# Nanobody mutations at the interface with a Clostridium gp18 domain-containing protein

The target was the cyanophage baseplate Pam3 plug gp18 domain-containing protein from Clostridium.

Target sequence: MYIIPLTPSPNQTFTSTIPVNGKKLKLFFFLRYNTEQKCWQMDISDSNKNYLVCSIPLVCGCNILEQYDYLNIGSAYIVKADTNILDTKPNEYNLGDKFILAWGDNE

Starting nanobody (VHH), numbered sequentially: QLQLVESGGGLVQAGGSLRLSCTASGSAKLMGWFRQGPGKEREFVAYIDVKTGATYYADSVKGRFTISRDNAKNTLYLQMNSLKSEDTAVYYCAALYYDGGIYGLVWGKGTRVTVSS

Predicted complex (target, then binder):
């Protein structure tokens, strides 16, 4: 399982090369905060600029890639940066500081 | 809740070696080491995937530090060789733990490493 650091900067883009299913995947990420729904959303693209996943909500307690198992890009979880943190979900200000992204093989 | 206890910190001369240990009270998905130098933010050092044994290192420690785990003892190790003054920090053991429906990092209290020139 691989840790991806995050920041609370809205409309952020970044690239990460992630060890998944015995291979290294280079993925492109776009994160935005949806103020109406009060949640972070994430898009994932491949190196050819093709969208793989659009508008995944960043929620705790589940594999956020579960419905995308057919893409073979792994599994992903939003995790507390410290279990003693009382916050229960990412908000506009606490992403990266209190909540981070963990990436693993397909489940 | 999972508890982590670090040991093995101390004073060492540059070029020397230390071995840090971290004993866990239970199972974790990932275990690793972070460090915080004077006036700096806490930074990643190394971690190991407990299931697969895969290891990951910060660029600043590659080739000098080795992370390993004794599964029978639930103990994580960090072998630190060729120590530099820049390695002076409090070293924290961390583990990825499932706590009532949410994964989170559990942190030890830290062990101090001082590298003298």
């Amino acid at each position: 399982m691989y840790i991806i650091p995050l920041t609370p900067s809205p409309n952020q883009t970044f690239t990460s090369t992630i060890p998944v299913n015995g291979k290294k995947l280079k993925l492109f990420f776009f994160l935005r905060y949806n103020t109406e729904q009060k949640c972070w959303q994430m898009d994932i693209s491949d190196s050819n600029k093709n969208y793989l996943v659009c508008s995944i909500p960043l929620v705790c307690g589940c594999n956020i890639l579960e419905q995308y198992d057919y893409l073979n890009i792994g599994s992903a979880y939003i995790v507390k940066a410290d279990t003693n943190i009382l916050d229960t979900k990412p908000n506009e200000y606490n992403l990266g500081d209190k909540f981070i992204l963990a990436w693993g093989d397909n489940e | 809740q999972l508890q982590l206890v670090e040991s093995g910190g101390g004073l060492v001369q540059a070029g020397g070696s230390l071995r840090l240990s971290c004993t866990a009270s239970g199972s974790a998905k990932l275990m690793g080491w972070f460090r915080q130098g004077p006036g700096k933010e806490r930074e990643f050092v190394a971690y190991i995937d407990v299931k697969t044994g895969a290891t990951y290192y910060a660029d600043s420690v590659k080739g000098r530090f080795t992370i390993s785990r004794d599964n029978a003892k639930n103990t994580l190790y960090l072998q630190m060789n060729s120590l530099k003054s820049e390695d002076t920090a409090v070293y924290y053991c961390a583990a990825l733990y499932y706590d009532g429906g949410i994964y989170g990092l559990v942190w030890g209290k830290g062990t101090r490493v001082t590298v003298s020139s």

The structures were modeled, so every effect on binding is a prediction rather than a measurement.

## Tyr98Arg

Tyr98Arg, in the binder's CDR3 loop, gave a better predicted binder and became the baseline. The tyrosine had made no lasting contact, whereas arginine hydrogen-bonded to the backbone of target Gly61, a reach that its long, flexible side chain probably allowed.

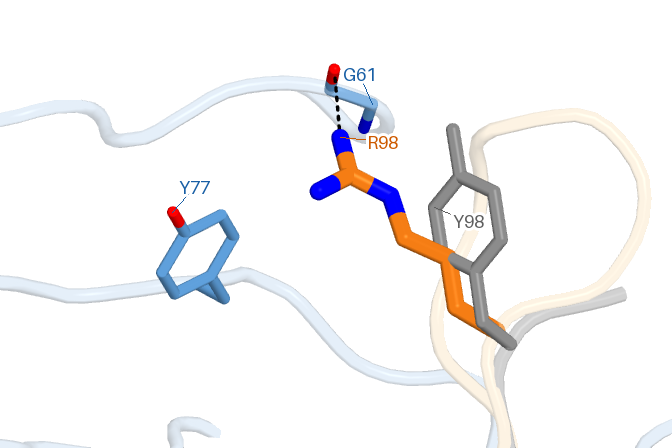
Tyr98Arg near target Gly61 and Tyr77, with the old side chain gray, the new one orange and target residues blue. These views use one predicted model apiece and draw its polar contacts as dashes; some don't hold up in repeat predictions, and the text doesn't count them.

## Tyr103Phe/Gly104Tyr

The CDR3 pair Tyr103Phe/Gly104Tyr made binding more likely, by the model, and was kept. Phe103 retained the backbone hydrogen bond with target Lys80 and the packing on Tyr77 and Val79, and added Met1. Tyr104 lay against target Lys80 and Thr83, which glycine had only grazed. Binder Arg98 traded its Gly61 bond for packing on target Tyr77. Fuller packing may explain the gain, but neither mutation was tested alone.

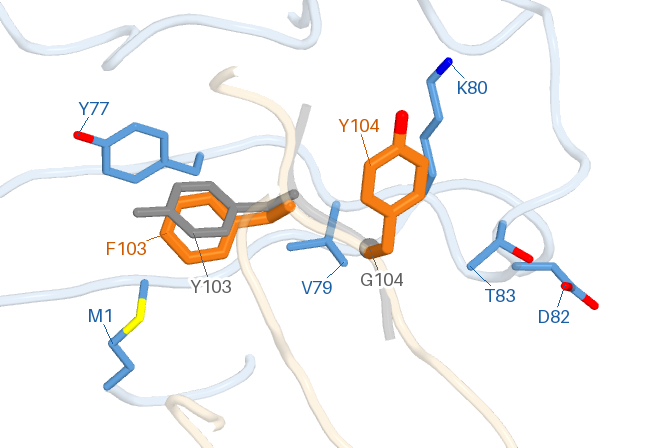
Tyr103Phe/Gly104Tyr with target Met1, Tyr77, Val79, Lys80 and Thr83.

## Phe103Glu

Phe103Glu produced a far poorer predicted binder and was dropped. Glutamate kept the backbone bond with target Lys80 but lost Met1, and binder Leu30 and Tyr47 stopped packing on target Ile3. A charge was probably costly on this largely nonpolar patch.

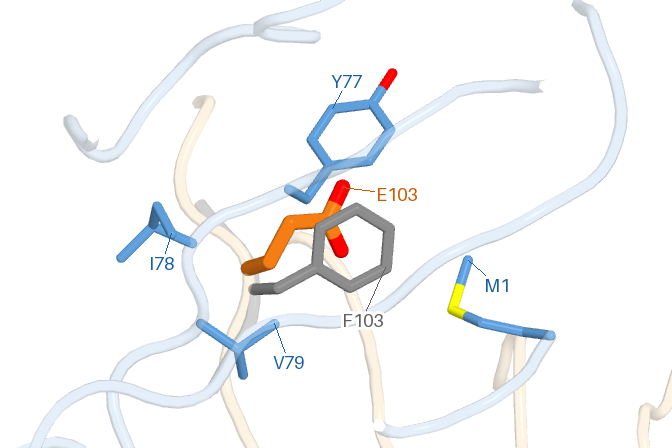
Phe103Glu with target Met1, Tyr77, Ile78 and Val79.

## Tyr97Thr

With Tyr97Thr in CDR3, the candidate was a better predicted binder and replaced the baseline. Tyrosine had only brushed target Thr83, and threonine had no stable partner. Neighboring binder Leu96 gained packing on target Met1, so the benefit may have been indirect.

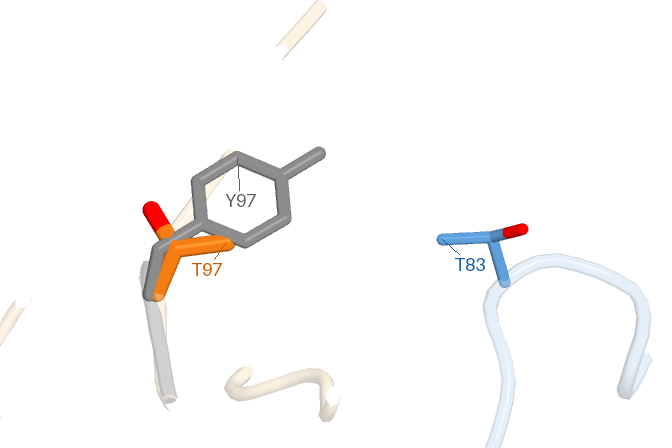
Tyr97Thr with target Thr83.

## Asp49Val/Gly101Gln

Asp49Val/Gly101Gln left the nanobody much less likely to bind, by the model, and was discarded. In CDR2, valine could not replace the hydrogen bond from Asp49 to the backbone of target Met1, and binder Lys29 also lost Met1. These losses may have outweighed the new packing of CDR3 Gln101 on target Gly61.

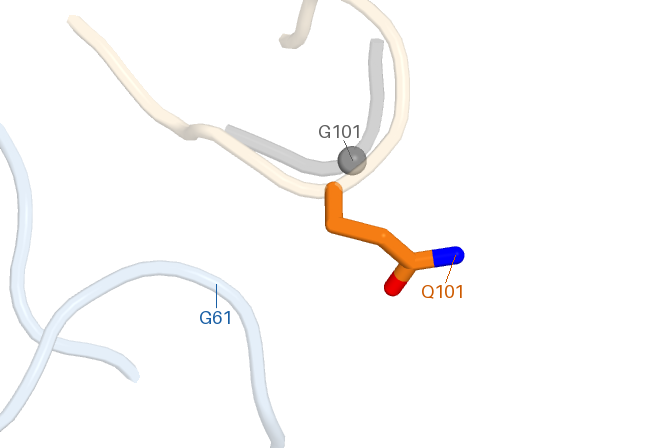
Gly101Gln with target Gly61.

## Lys29Arg/Ile102Leu

Lys29Arg/Ile102Leu was rejected as a far poorer predicted binder. In CDR1, position 29 gave up packing on target Met1 for a hydrogen bond to target Tyr77 and a salt bridge with target Glu107. In CDR3, Leu102 kept target Cys60 but lost Lys80, while Phe103 lost Met1. The polar gains apparently did not repay the lost packing.

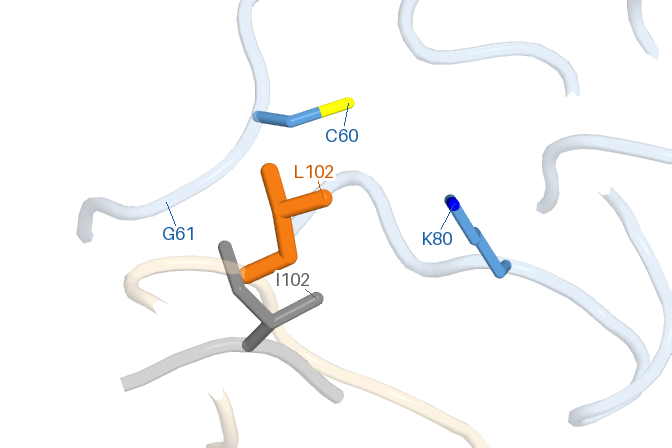
Ile102Leu with target Cys60, Gly61 and Lys80.

## Lys29Tyr/Asp49Leu

By the model, Lys29Tyr/Asp49Leu made binding far less likely, and the baseline stood. Leu49 rested on target Met1 but lacked aspartate's hydrogen bond. Tyr29 lost lysine's contact with Met1, and binder Leu30 came away from Met1 and Ile3, suggesting a looser fit around the target's N-terminus.

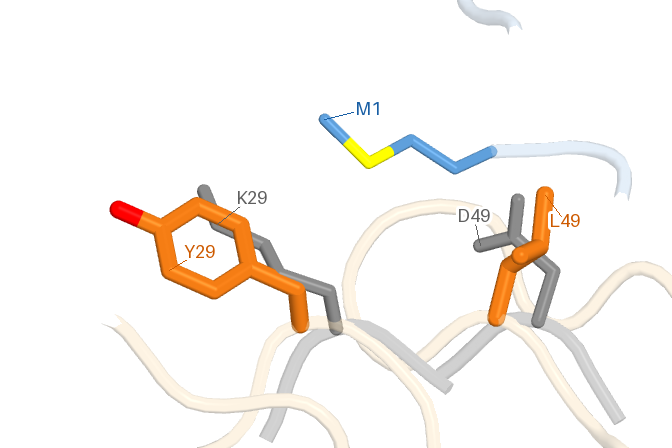
Lys29Tyr/Asp49Leu with target Met1.

## Lys29Tyr/Asp99Ile

Lys29Tyr/Asp99Ile yielded a better predicted binder and was carried forward. Tyr29 packed on target Met1 as lysine had, and CDR3 position 99 had no persistent contact before or after, so the contacts did not explain the gain. The result did point to Asp49Leu as the likelier liability in the previous candidate.

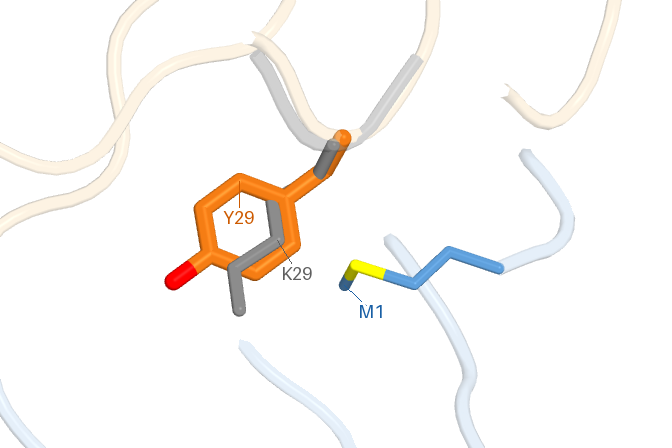
Lys29Tyr with target Met1.

## Tyr29Val/Tyr47Phe

Tyr29Val/Tyr47Phe was a much poorer predicted binder and was not kept. Val29 still touched target Met1. At the edge of CDR2, Tyr47 had packed on target Ile3 and hydrogen-bonded to its backbone, whereas Phe47 lay against Tyr2. The missing hydroxyl plausibly contributed.

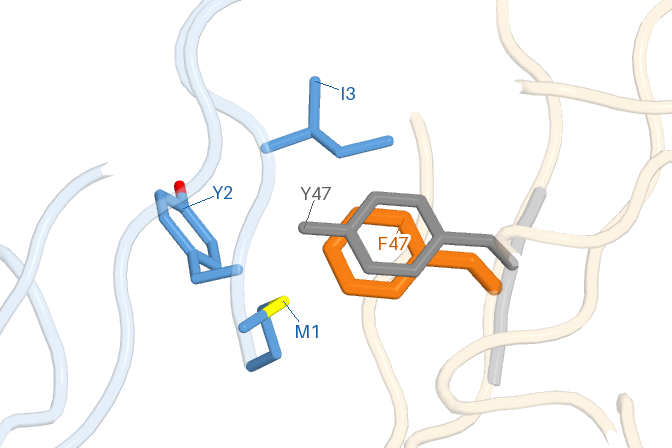
Tyr47Phe with target Met1, Tyr2 and Ile3.

## Asp49Leu/Tyr104Glu

The model rated Asp49Leu/Tyr104Glu far less likely to bind, leaving the baseline unchanged. Glu104 preserved packing on target Lys80 and Thr83 and added a salt bridge with Lys80. However, binder Leu49 and Tyr29 both lost target Met1, and binder Ile102 lost Lys80. Removal of the Asp49 hydrogen bond was again a plausible cause, though not an isolated one.

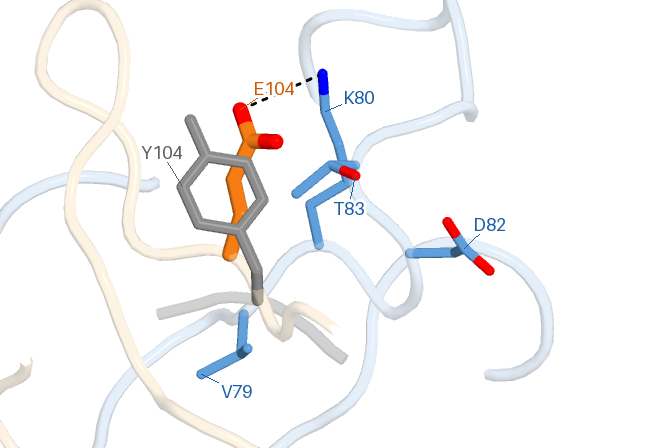
Tyr104Glu with target Val79, Lys80, Asp82 and Thr83.

## Arg98Ile/Ile102Tyr

Arg98Ile/Ile102Tyr gave a far poorer predicted binder and was set aside. Ile98 lost arginine's marginal contact with target Tyr77, while Tyr102 kept target Cys60 and Lys80 and also reached Thr88. These contacts did not account for so large a decline.

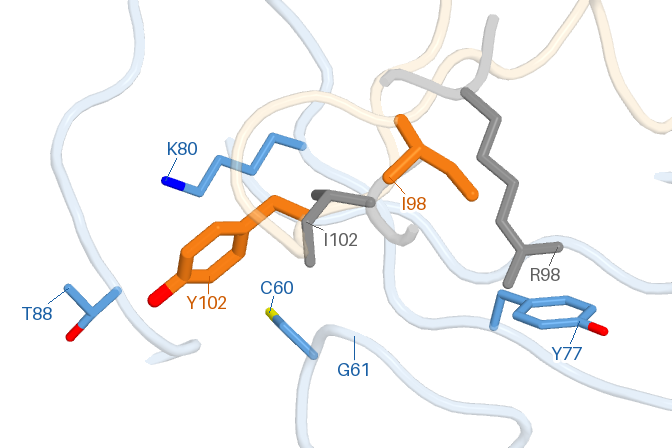
Arg98Ile/Ile102Tyr with target Cys60, Gly61, Tyr77, Lys80 and Thr88.

## Tyr47Phe

On its own, Tyr47Phe made a poorer predicted binder and was dropped. The ring still packed on target Ile3, but the hydrogen bond to that residue's backbone was gone, implying that the hydroxyl mattered. The steeper fall with Tyr29Val/Tyr47Phe suggested an added cost from Val29.

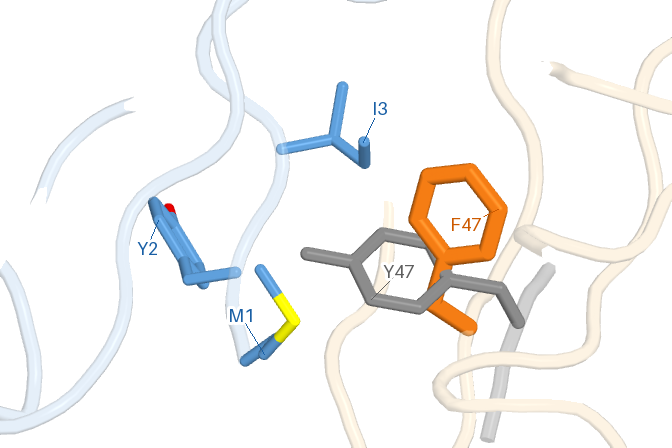
Tyr47Phe with target Met1, Tyr2 and Ile3.

## Leu96Ile/Phe103Leu

The CDR3 candidate Leu96Ile/Phe103Leu was much less likely to bind, by the model, and was rejected. Ile96 touched target Met1 as well as Val79, while Leu103 exchanged Met1 for Gly61. The nanobody shifted on the target, gaining framework contacts through its Phe34 and Phe44 but losing those of Tyr29 with Met1 and Leu30 with Ile3, along with the Tyr47 hydrogen bond. Side-chain shape therefore seemed to matter beyond hydrophobicity.

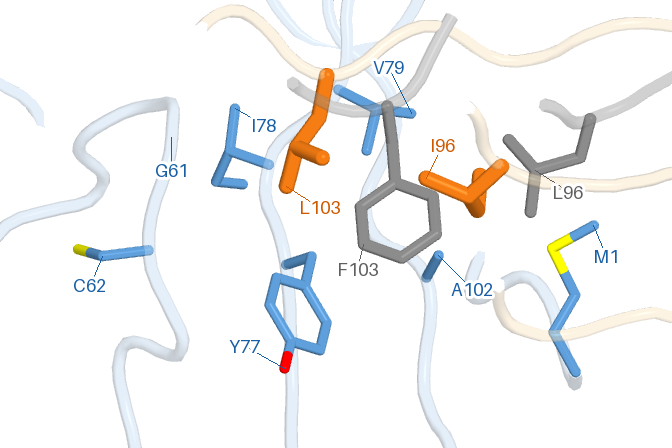
Leu96Ile/Phe103Leu with target Met1, Gly61, Tyr77 and Val79.

## Leu30Thr/Tyr56Val

Leu30Thr/Tyr56Val was about as likely to bind as the baseline, by the model, and was not adopted. In CDR1, Thr30 replaced packing on target Met1 and Ile3 with a hydrogen bond to the Met1 backbone. Just past CDR2, Val56 only skimmed target Tyr2, where tyrosine had packed. The new bond may have offset the reduced packing.

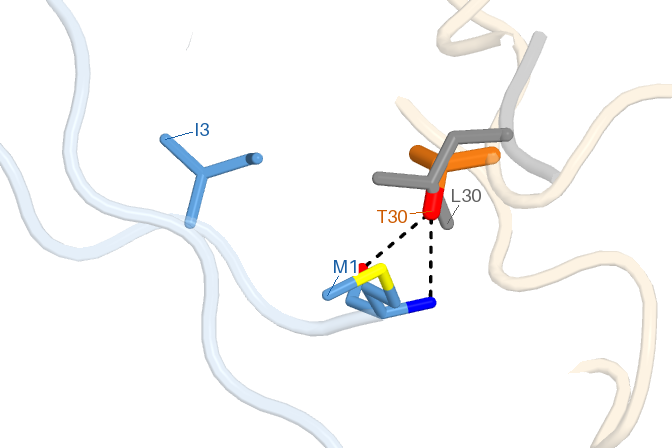
Leu30Thr with target Met1 and Ile3.

## Tyr104Arg/Val106Thr

Tyr104Arg/Val106Thr, in CDR3, proved a far poorer predicted binder and was discarded. Arg104 hydrogen-bonded to the backbone of target Thr83 but, unlike tyrosine, placed a positive charge beside target Lys80, probably causing repulsion. Position 106 stayed peripheral, and binder Leu105 lost its packing on target Ile100.

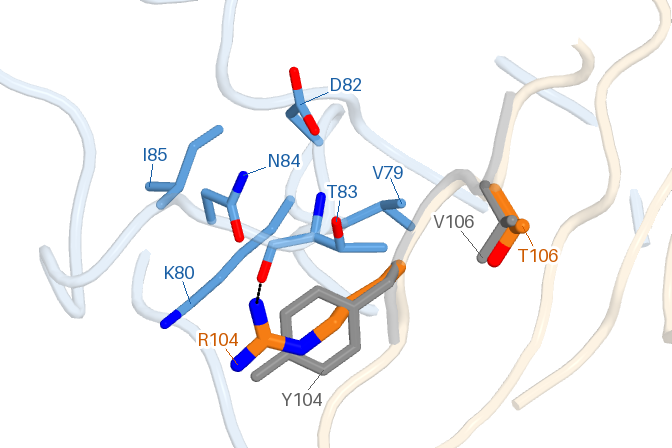
Tyr104Arg/Val106Thr with target Val79, Lys80, Asp82 and Thr83.

## Tyr56Asp/Phe103Ser

With Tyr56Asp/Phe103Ser, binding was far less likely in the model, and the baseline was retained. The nanobody could not be placed reliably, so its new contacts were unknown. The mutations removed rings that had covered target Tyr2 and the Met1, Tyr77 and Val79 patch, which may explain the decline.

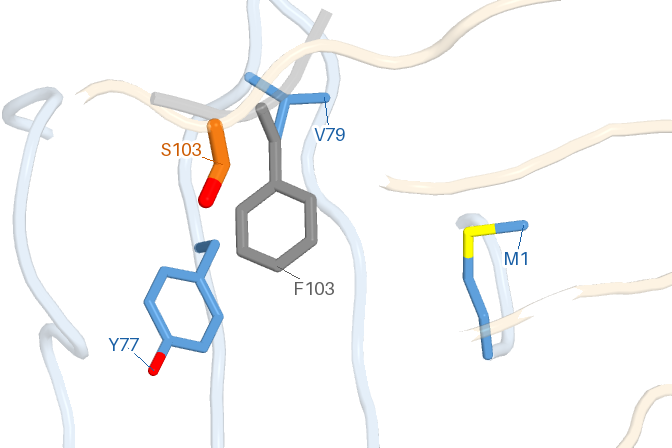
Phe103Ser with target Met1, Tyr77 and Val79.

## Leu30Met/Leu105Tyr

Leu30Met/Leu105Tyr resulted in a poorer predicted binder and was not kept. Met30 still packed on target Met1 and Ile3. In CDR3, Tyr105 maintained the backbone bond with target Lys80 and the packing on target Ala81 and Ile100. The unchanged contacts left the outcome unexplained.

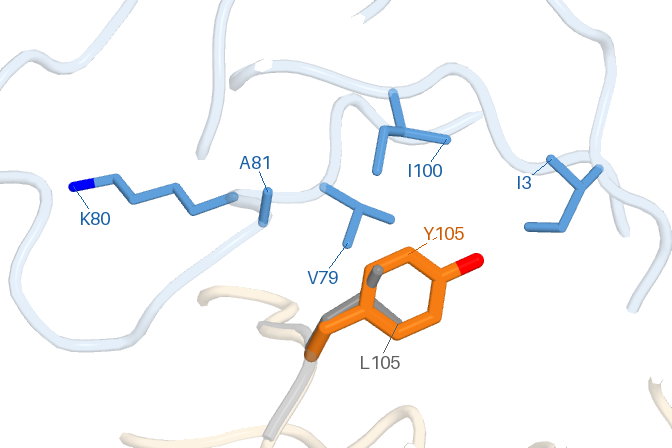
Leu105Tyr with target Ile3, Val79, Lys80, Ala81 and Ile100.

## Final design

The best design carried Lys29Tyr/Tyr97Thr/Tyr98Arg/Asp99Ile/Tyr103Phe/Gly104Tyr. It was a far better predicted binder than the starting nanobody, and its interface was modeled with confidence.

Final sequence: QLQLVESGGGLVQAGGSLRLSCTASGSAYLMGWFRQGPGKEREFVAYIDVKTGATYYADSVKGRFTISRDNAKNTLYLQMNSLKSEDTAVYYCAALTRIGGIFYLVWGKGTRVTVSS

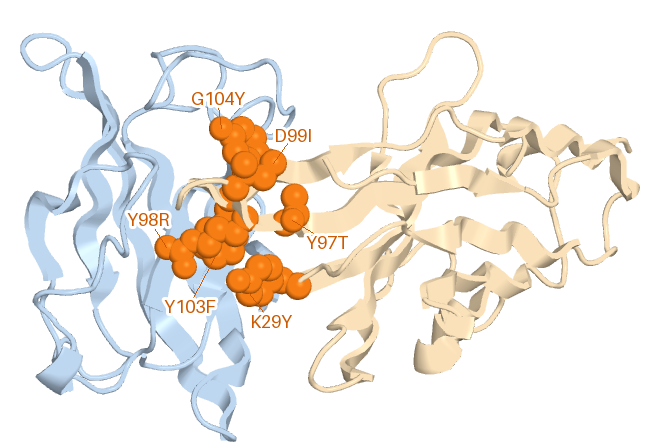
The final complex, with the target pale blue, the binder pale orange and side chains that differ from the start as orange spheres.

## What the predictions favored

The predictions favored a CDR3 that hydrogen-bonded to the backbone of target Lys80 through binder positions 103 and 105, with nonpolar packing around it. Phenylalanine suited position 103, against target Met1, Tyr77 and Val79, and tyrosine suited 104, against Lys80 and Thr83. The aliphatic binder residues Leu96, Ile102 and Leu105 extended this surface. Thr97, Arg98 and Ile99 came with predicted gains despite little direct contact in the final complex.

At the target's N-terminus, the model preferred side chains able to hydrogen-bond to the backbone: binder Tyr47 to Ile3 and, judging only from paired mutations, binder Asp49 to Met1. Binder Tyr29 and Leu30 supplied nearby packing, although positions 30 and 56 tolerated a joint change.

The predictions argued most directly against glutamate at 103 and against removing the Tyr47 hydroxyl. Paired mutations also cautioned against nonpolar residues at 49, charge at 104, smaller side chains at 103, and giving up established packing for a salt bridge.